# Shaping a nanobody against hemerythrin

A phenylalanine on a loop just past a helix offers its ring to a nanobody at this site on hemerythrin from *Magelona berkeleyi*. All structures and effects on binding here are computed by a structure prediction model, not measured.

Target sequence: MPSYKCPEPYVWDCSFRTFYQQIDEDHKGLFLATFTVAAFPFSKSALKNLNAVMIQHFVNEENIMKRAEYVGFPEHKKIHDEFLAKLAGFSCPVGQGDIDFAKQWLVDHVKNIDFKYKRQL

Starting nanobody: QVQLVESGGALVQPGGSLRLSCAASGFFKPAWASRWYRQAPGKEREWVAGMMINEFASSYEDSVKGRFTISRDDARNTVYLQMNSLKPEDTAVYYCNVQDVTAYWGQGTQVTVSS

Predicted structure:
């Protein structure tokens, strides 16, 4: 799967737009939460918040996919669950490798995986 | 060129207050992250507090939470650390760190909390 360039500064922009308002607003928050951990890798509250907003977003997005009977939902959920398991293993200070992974994962997930459901939800 | 100059360090008694300043010059646009670190004699440098330009929340190391406040004045390109209820264990050289694409460090200002 292609790897996309992470924005610098790490902020959501229109190239990430899915055109689903709730999902796009959630994504803006995920970019902010990820960027905050990257800026303050020693902050336990920043890491706790990233976990919380990611879980809530995945619940929201998965519910939208289920309501639409999106055929890709089971595979998409598996990807979400695997990432949450990885994220749950982060601890402060968050290492640069884990930060780089989270930043790249979110960018690639939105553009490679979330974009598959465009016009289908 | 970018320069960061910390000031405000002093000798104070336990329970006292200080306000540290970090004046920035040579930036073409506002930095997107500002941080304070400190280093006590014989110890590793440790993160104290940080704030993001596009976020209204600040973040603090647990031992200073509730006593220290980070803030910014964008018009003066200055970052502050208000330190209240100071304790001897807060004795350290305090360093400012400011980041846009590149992270920049100041030279430090000495805070000594002693009777």

Numbering runs sequentially along each chain, not by an antibody scheme. Each variant mutates the parent, the best nanobody so far.

## CDR2 and CDR1 along the helix and loop

What does valine do in place of CDR2's Ala57, which has no steady target contact? The variant comes out far ahead in the prediction and becomes the parent. Val57 packs against the target's Leu32, and the binder's Ser59 now reaches the target's Phe40. The larger side chain probably bridges a gap to the helix.

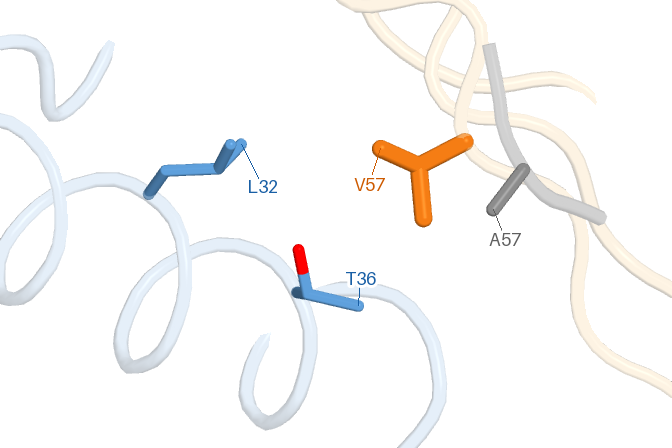
Valine in place of Ala57 near target Leu32 and Thr36, with the old side chain gray, the new orange and the target blue. These views use one predicted model apiece and draw its polar contacts as dashes; the description keeps to bonds found in a majority of the models.

CDR1's Arg35 hydrogen-bonds to the backbone of target Ala39 and lies against Phe40. What if valine stands in its place? Predicted affinity falls sharply, and the model finds no reliable pose. Valine's side chain is short and cannot donate that hydrogen bond, a likely cause.

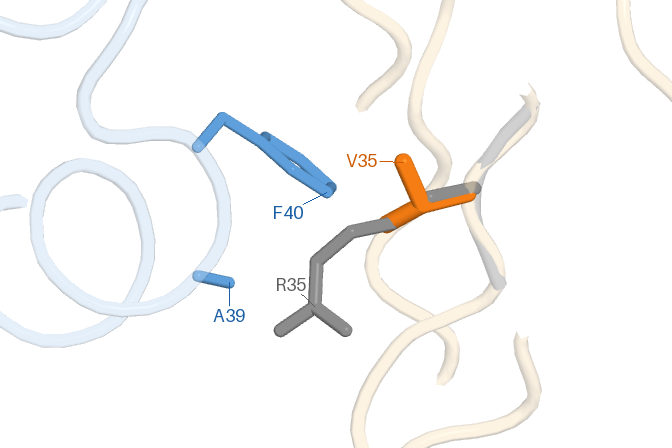
Valine in place of Arg35, overlaid on the parent's pose, with target Ala39 and Phe40.

How does glycine fare in place of CDR2's Ser59, which touches target Phe40 and hydrogen-bonds to Ser43 and Ser45? By the model, this variant is far less likely to bind, and its placement is uncertain. Losing the hydroxyl presumably removes an anchor to the target.

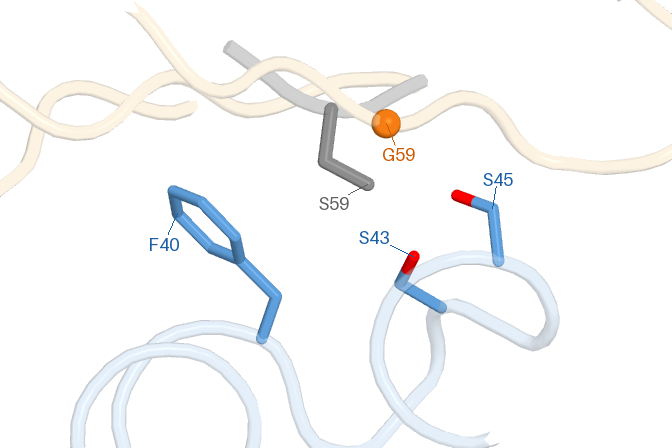
Glycine in place of Ser59, with target Phe40, Ser43 and Ser45.

And threonine in place of the same serine? It is predicted to improve binding and is carried forward. Thr59 keeps serine's contacts and also packs on target Ser43, suggesting that a methyl beside the hydroxyl tightens the fit. The binder's Ala33 gains contact with target Phe40, while its framework Trp47 loses it.

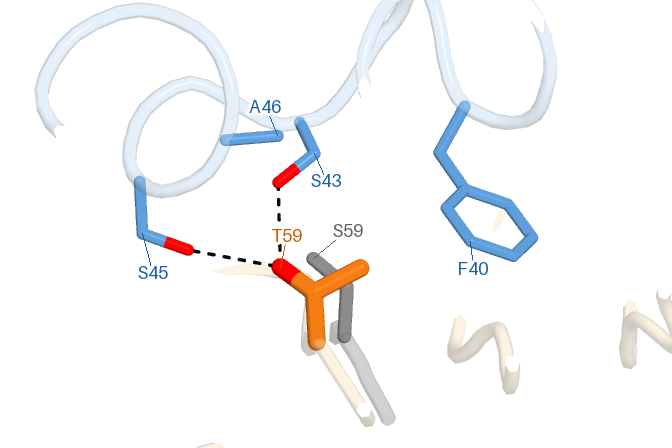
Threonine in place of Ser59, with target Phe40, Ser43, Ser45 and Ala46.

CDR1's Trp32 rests on target Glu8, Pro9 and Phe35, while CDR2's Asn54 has no steady partner. What happens with isoleucine in place of Trp32, arginine in place of Asn54 and serine in place of Thr59, the link to target Ser43 and Ser45? The variant comes out behind in the prediction. Ile32 touches only Phe35, Arg54 finds no steady partner, and Ser59 no longer packs on Ser43. Lost packing at either position could be responsible.

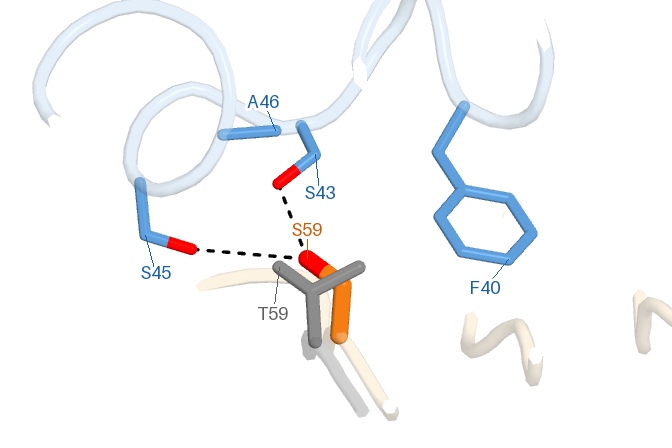
Serine in place of Thr59, with target Phe40, Ser43, Ser45 and Ala46.

## Around the target's Phe40

What about isoleucine in place of CDR2's Met52, which lies against target Phe35 and Phe40? Predicted affinity holds about steady, and the parent stays. Isoleucine meets the same rings, so either hydrophobic side chain seems to serve.

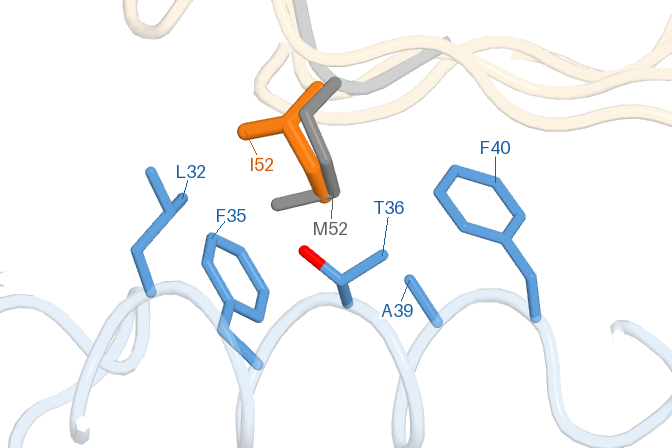
Isoleucine in place of Met52, with target Leu32, Phe35, Thr36, Ala39 and Phe40.

CDR2's Gly50 only grazes target Phe40. What does alanine do in its place? It is expected to reduce affinity greatly, and no dependable pose emerges. Even a methyl may crowd the ring, or the binder's backbone may need glycine here.

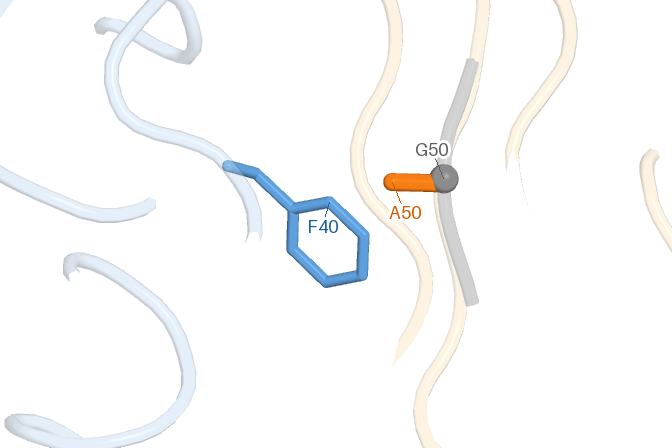
Alanine in place of Gly50, overlaid on the parent's pose, with target Phe40.

How does arginine fare in place of CDR1's Ser34, which also just brushes target Phe40? The variant comes out far behind in the prediction, without a settled pose. So faint a contact does not explain the loss.

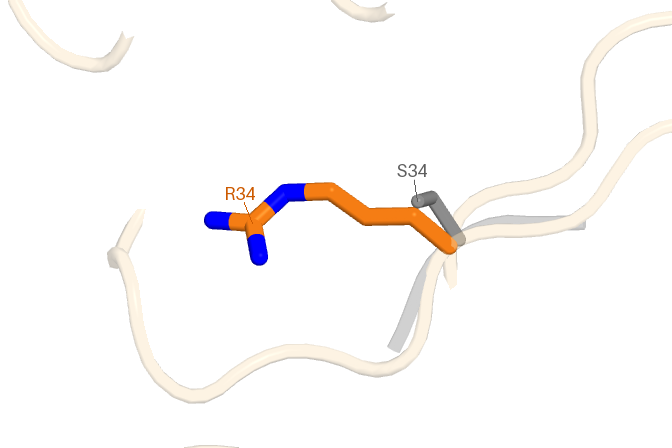
Arginine in place of Ser34, overlaid on the parent's pose.

What if phenylalanine stands in place of Gly50, at the edge of the target's Phe40 ring? Predicted affinity falls steeply, and the model cannot place the binder with confidence. Aromatic rings often pack well together, but as with alanine, room is probably lacking.

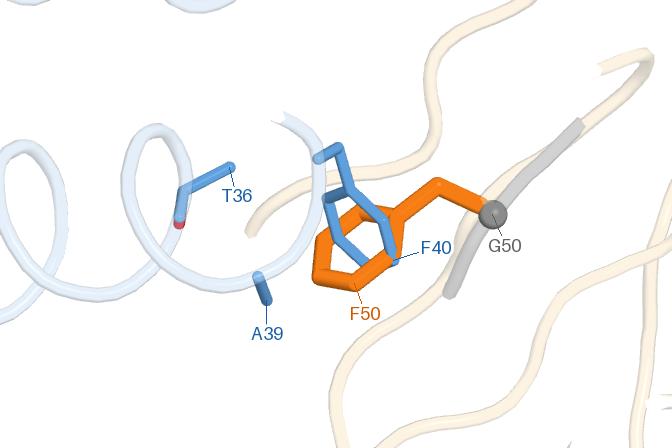
Phenylalanine in place of Gly50, overlaid on the parent's pose, with target Thr36, Ala39 and Phe40.

CDR1's Ala33 touches target Phe40, Met52 touches Phe35 and Phe40, and Asn54 has no steady contact. What comes of valine in place of Ala33, isoleucine in place of Met52 and arginine in place of Asn54? Together they are expected to enhance affinity, and this variant becomes the parent. Val33 extends to target Phe35 and Ala39, Ile52 adds Thr36, and Arg54 remains unpartnered. The binder's Trp47 regains target Phe40, while Trp32 leaves Phe35. Fuller hydrophobic packing on the helix is a plausible reason, but no single mutation can take the credit.

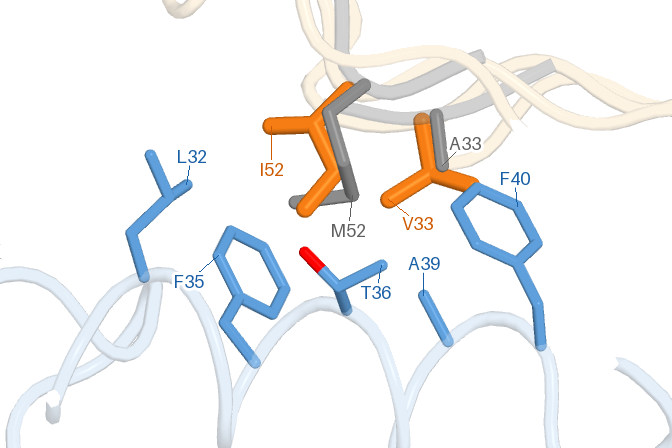
Isoleucine in place of Met52 and valine in place of Ala33, with target Leu32, Phe35, Thr36, Ala39 and Phe40.

## The rim and core of the interface

What does phenylalanine do in place of CDR1's Lys29, which has no steady target contact? The prediction is essentially unchanged, so the parent stays. The ring finds no partner either, probably because it sits outside the interface.

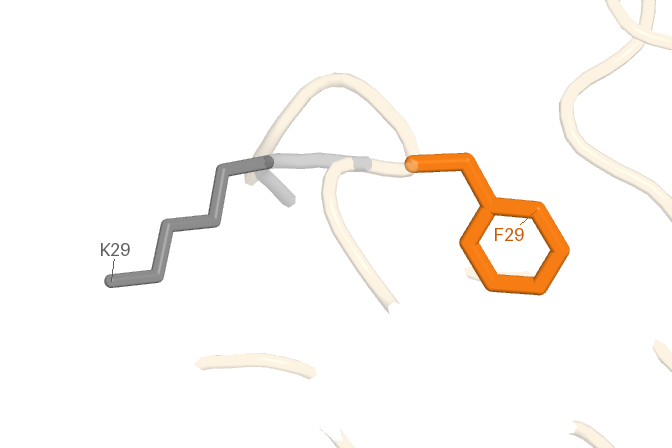
Phenylalanine in place of Lys29, with the parent overlaid on the variant's pose.

How does this parent take arginine in place of Ser34, still just brushing target Phe40? The variant comes out about level in the prediction and is not kept. Arg34 hardly touches the ring, while the binder's Trp32 trades target Glu8 for Val11 and Phe35. The contrast with the earlier parent suggests that context matters, though the contacts do not show why.

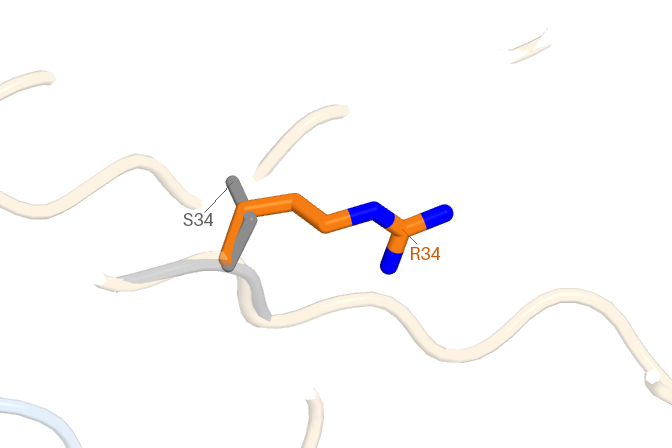
Arginine in place of Ser34.

Trp32 now rests on target Glu8 and Pro9, Gly50 grazes Phe40, and Ile52 covers Phe35, Thr36 and Phe40. What follows from histidine in place of Trp32, aspartate in place of Gly50 and phenylalanine in place of Ile52? The combination is predicted to impair binding severely and yields no reliable pose. Aspartate is a suspect, given the other results at position 50, but the effects cannot be separated.

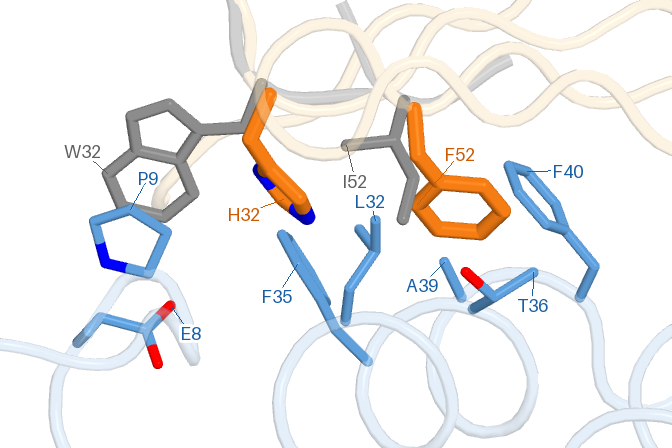
Phenylalanine in place of Ile52 and histidine in place of Trp32, overlaid on the parent's pose, with target Glu8, Pro9, Phe35 and Phe40.

CDR2's Glu55 leans on target Leu32, Trp32 on Glu8 and Pro9, and Thr59 on Phe40, Ser43 and Ser45. What about isoleucine in place of Trp32, histidine in place of Glu55 and serine in place of Thr59? Predicted affinity falls. Ile32 swaps target Glu8 for Phe35, and His55 adds Val11. Ser59 loses the packing on Ser43 and the hydrogen bond to Ser45, which may contribute, as it fits the earlier preference for threonine.

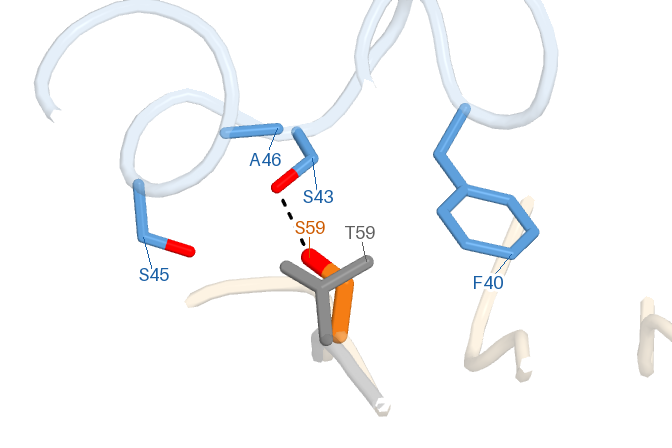
Serine in place of Thr59, with target Phe40, Ser43, Ser45 and Ala46.

Arg35 holds target Ala39 and Phe40, while Gly50 and its CDR2 neighbor Met51 skim Phe40. What happens with threonine in place of Arg35, phenylalanine in place of Gly50 and valine in place of Met51? The variant is far less likely to bind, by the model, and its pose is uncertain. Phenylalanine at 50 and a short side chain at 35 each fared badly before, so valine's own effect is unknown.

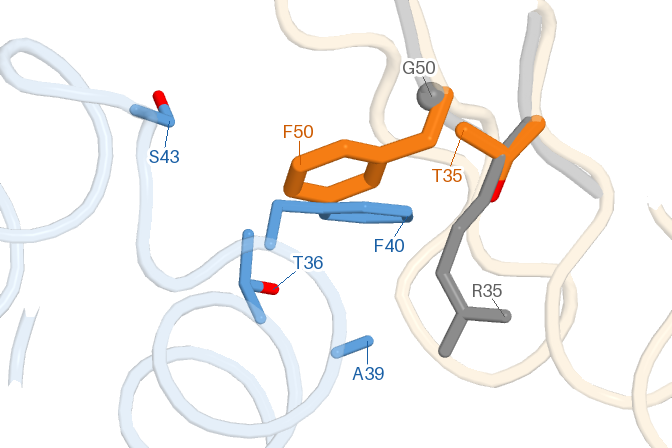
Phenylalanine in place of Gly50 and threonine in place of Arg35, overlaid on the parent's pose, with target Thr36, Ala39, Phe40 and Ser43.

What does histidine do alone in place of Glu55, beside target Leu32? Predicted affinity barely moves, and glutamate stays. His55 keeps Leu32 and adds target Val11, to no evident benefit. This suggests that the earlier variant carrying it suffered from its mutations at 32 or 59.

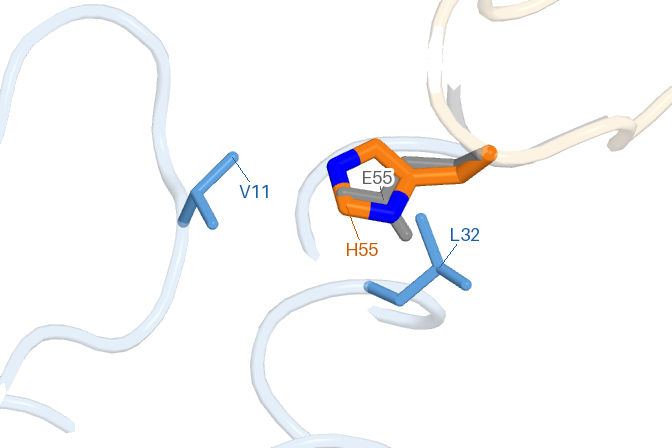
Histidine in place of Glu55, with target Val11 and Leu32.

How about valine in place of Ser34, on the fringe of target Phe40? No real change in binding is predicted, and the parent stays. Valine also only skims the ring, so its hydrophobic surface probably goes unused.

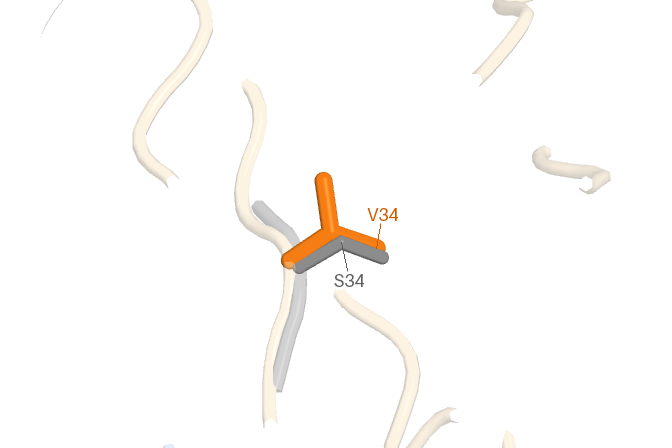
Valine in place of Ser34.

And glutamine in place of that serine, with its faint touch on target Phe40? The prediction is about even, and serine is kept. Gln34 remains marginal, while the binder's Trp32 shifts from target Glu8 to Val11 and Phe35. This parent seems to tolerate varied side chains at 34.

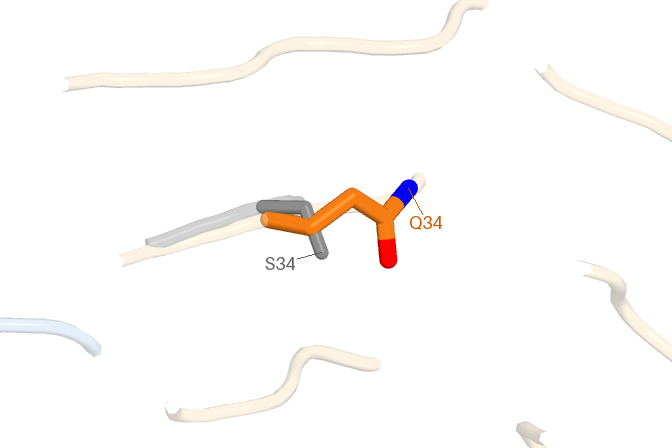
Glutamine in place of Ser34.

## The whole interface

The best design carries Val33, Ile52, Arg54, Val57 and Thr59. It comes out far ahead of the start in the prediction, with a confidently modelled interface.

Final nanobody: QVQLVESGGALVQPGGSLRLSCAASGFFKPAWVSRWYRQAPGKEREWVAGMIIREFVSTYEDSVKGRFTISRDDARNTVYLQMNSLKPEDTAVYYCNVQDVTAYWGQGTQVTVSS

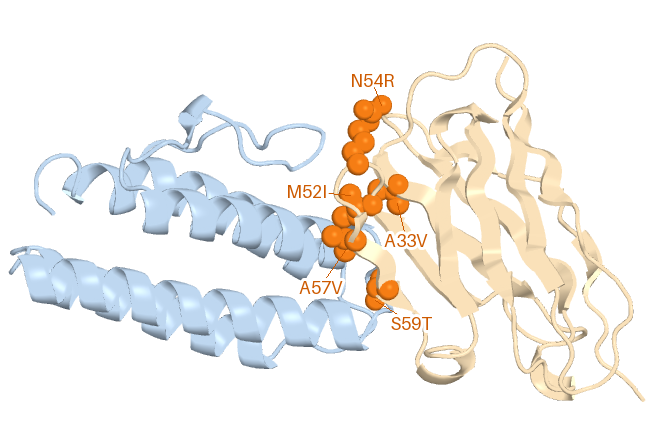
The final complex, with the target pale blue, the binder pale orange and the mutated side chains as orange spheres.

The predictions favor hydrophobic packing along the target's helix and around its Phe40. On the binder, that means valine at 57 against target Leu32, with Val33 and Ile52 together covering Phe35 and Phe40. They also favor polar anchors: Arg35 bonding to the target's Ala39 backbone, and Thr59 offering both a hydroxyl and a methyl near target Ser43 and Ser45.

The framework's Trp47, on target Phe40, Phe42 and Ser43, and its Asp62, in a salt bridge with target Lys44, belong to the interface but are untested. Trp32 is changed only in combinations, all predicted to be weaker, so keeping it is prudent. Changes at binder positions 29, 34 and 55 bring no predicted gain. The predictions argue most strongly against shortening Arg35, removing the hydroxyl at 59, or adding a side chain to Gly50.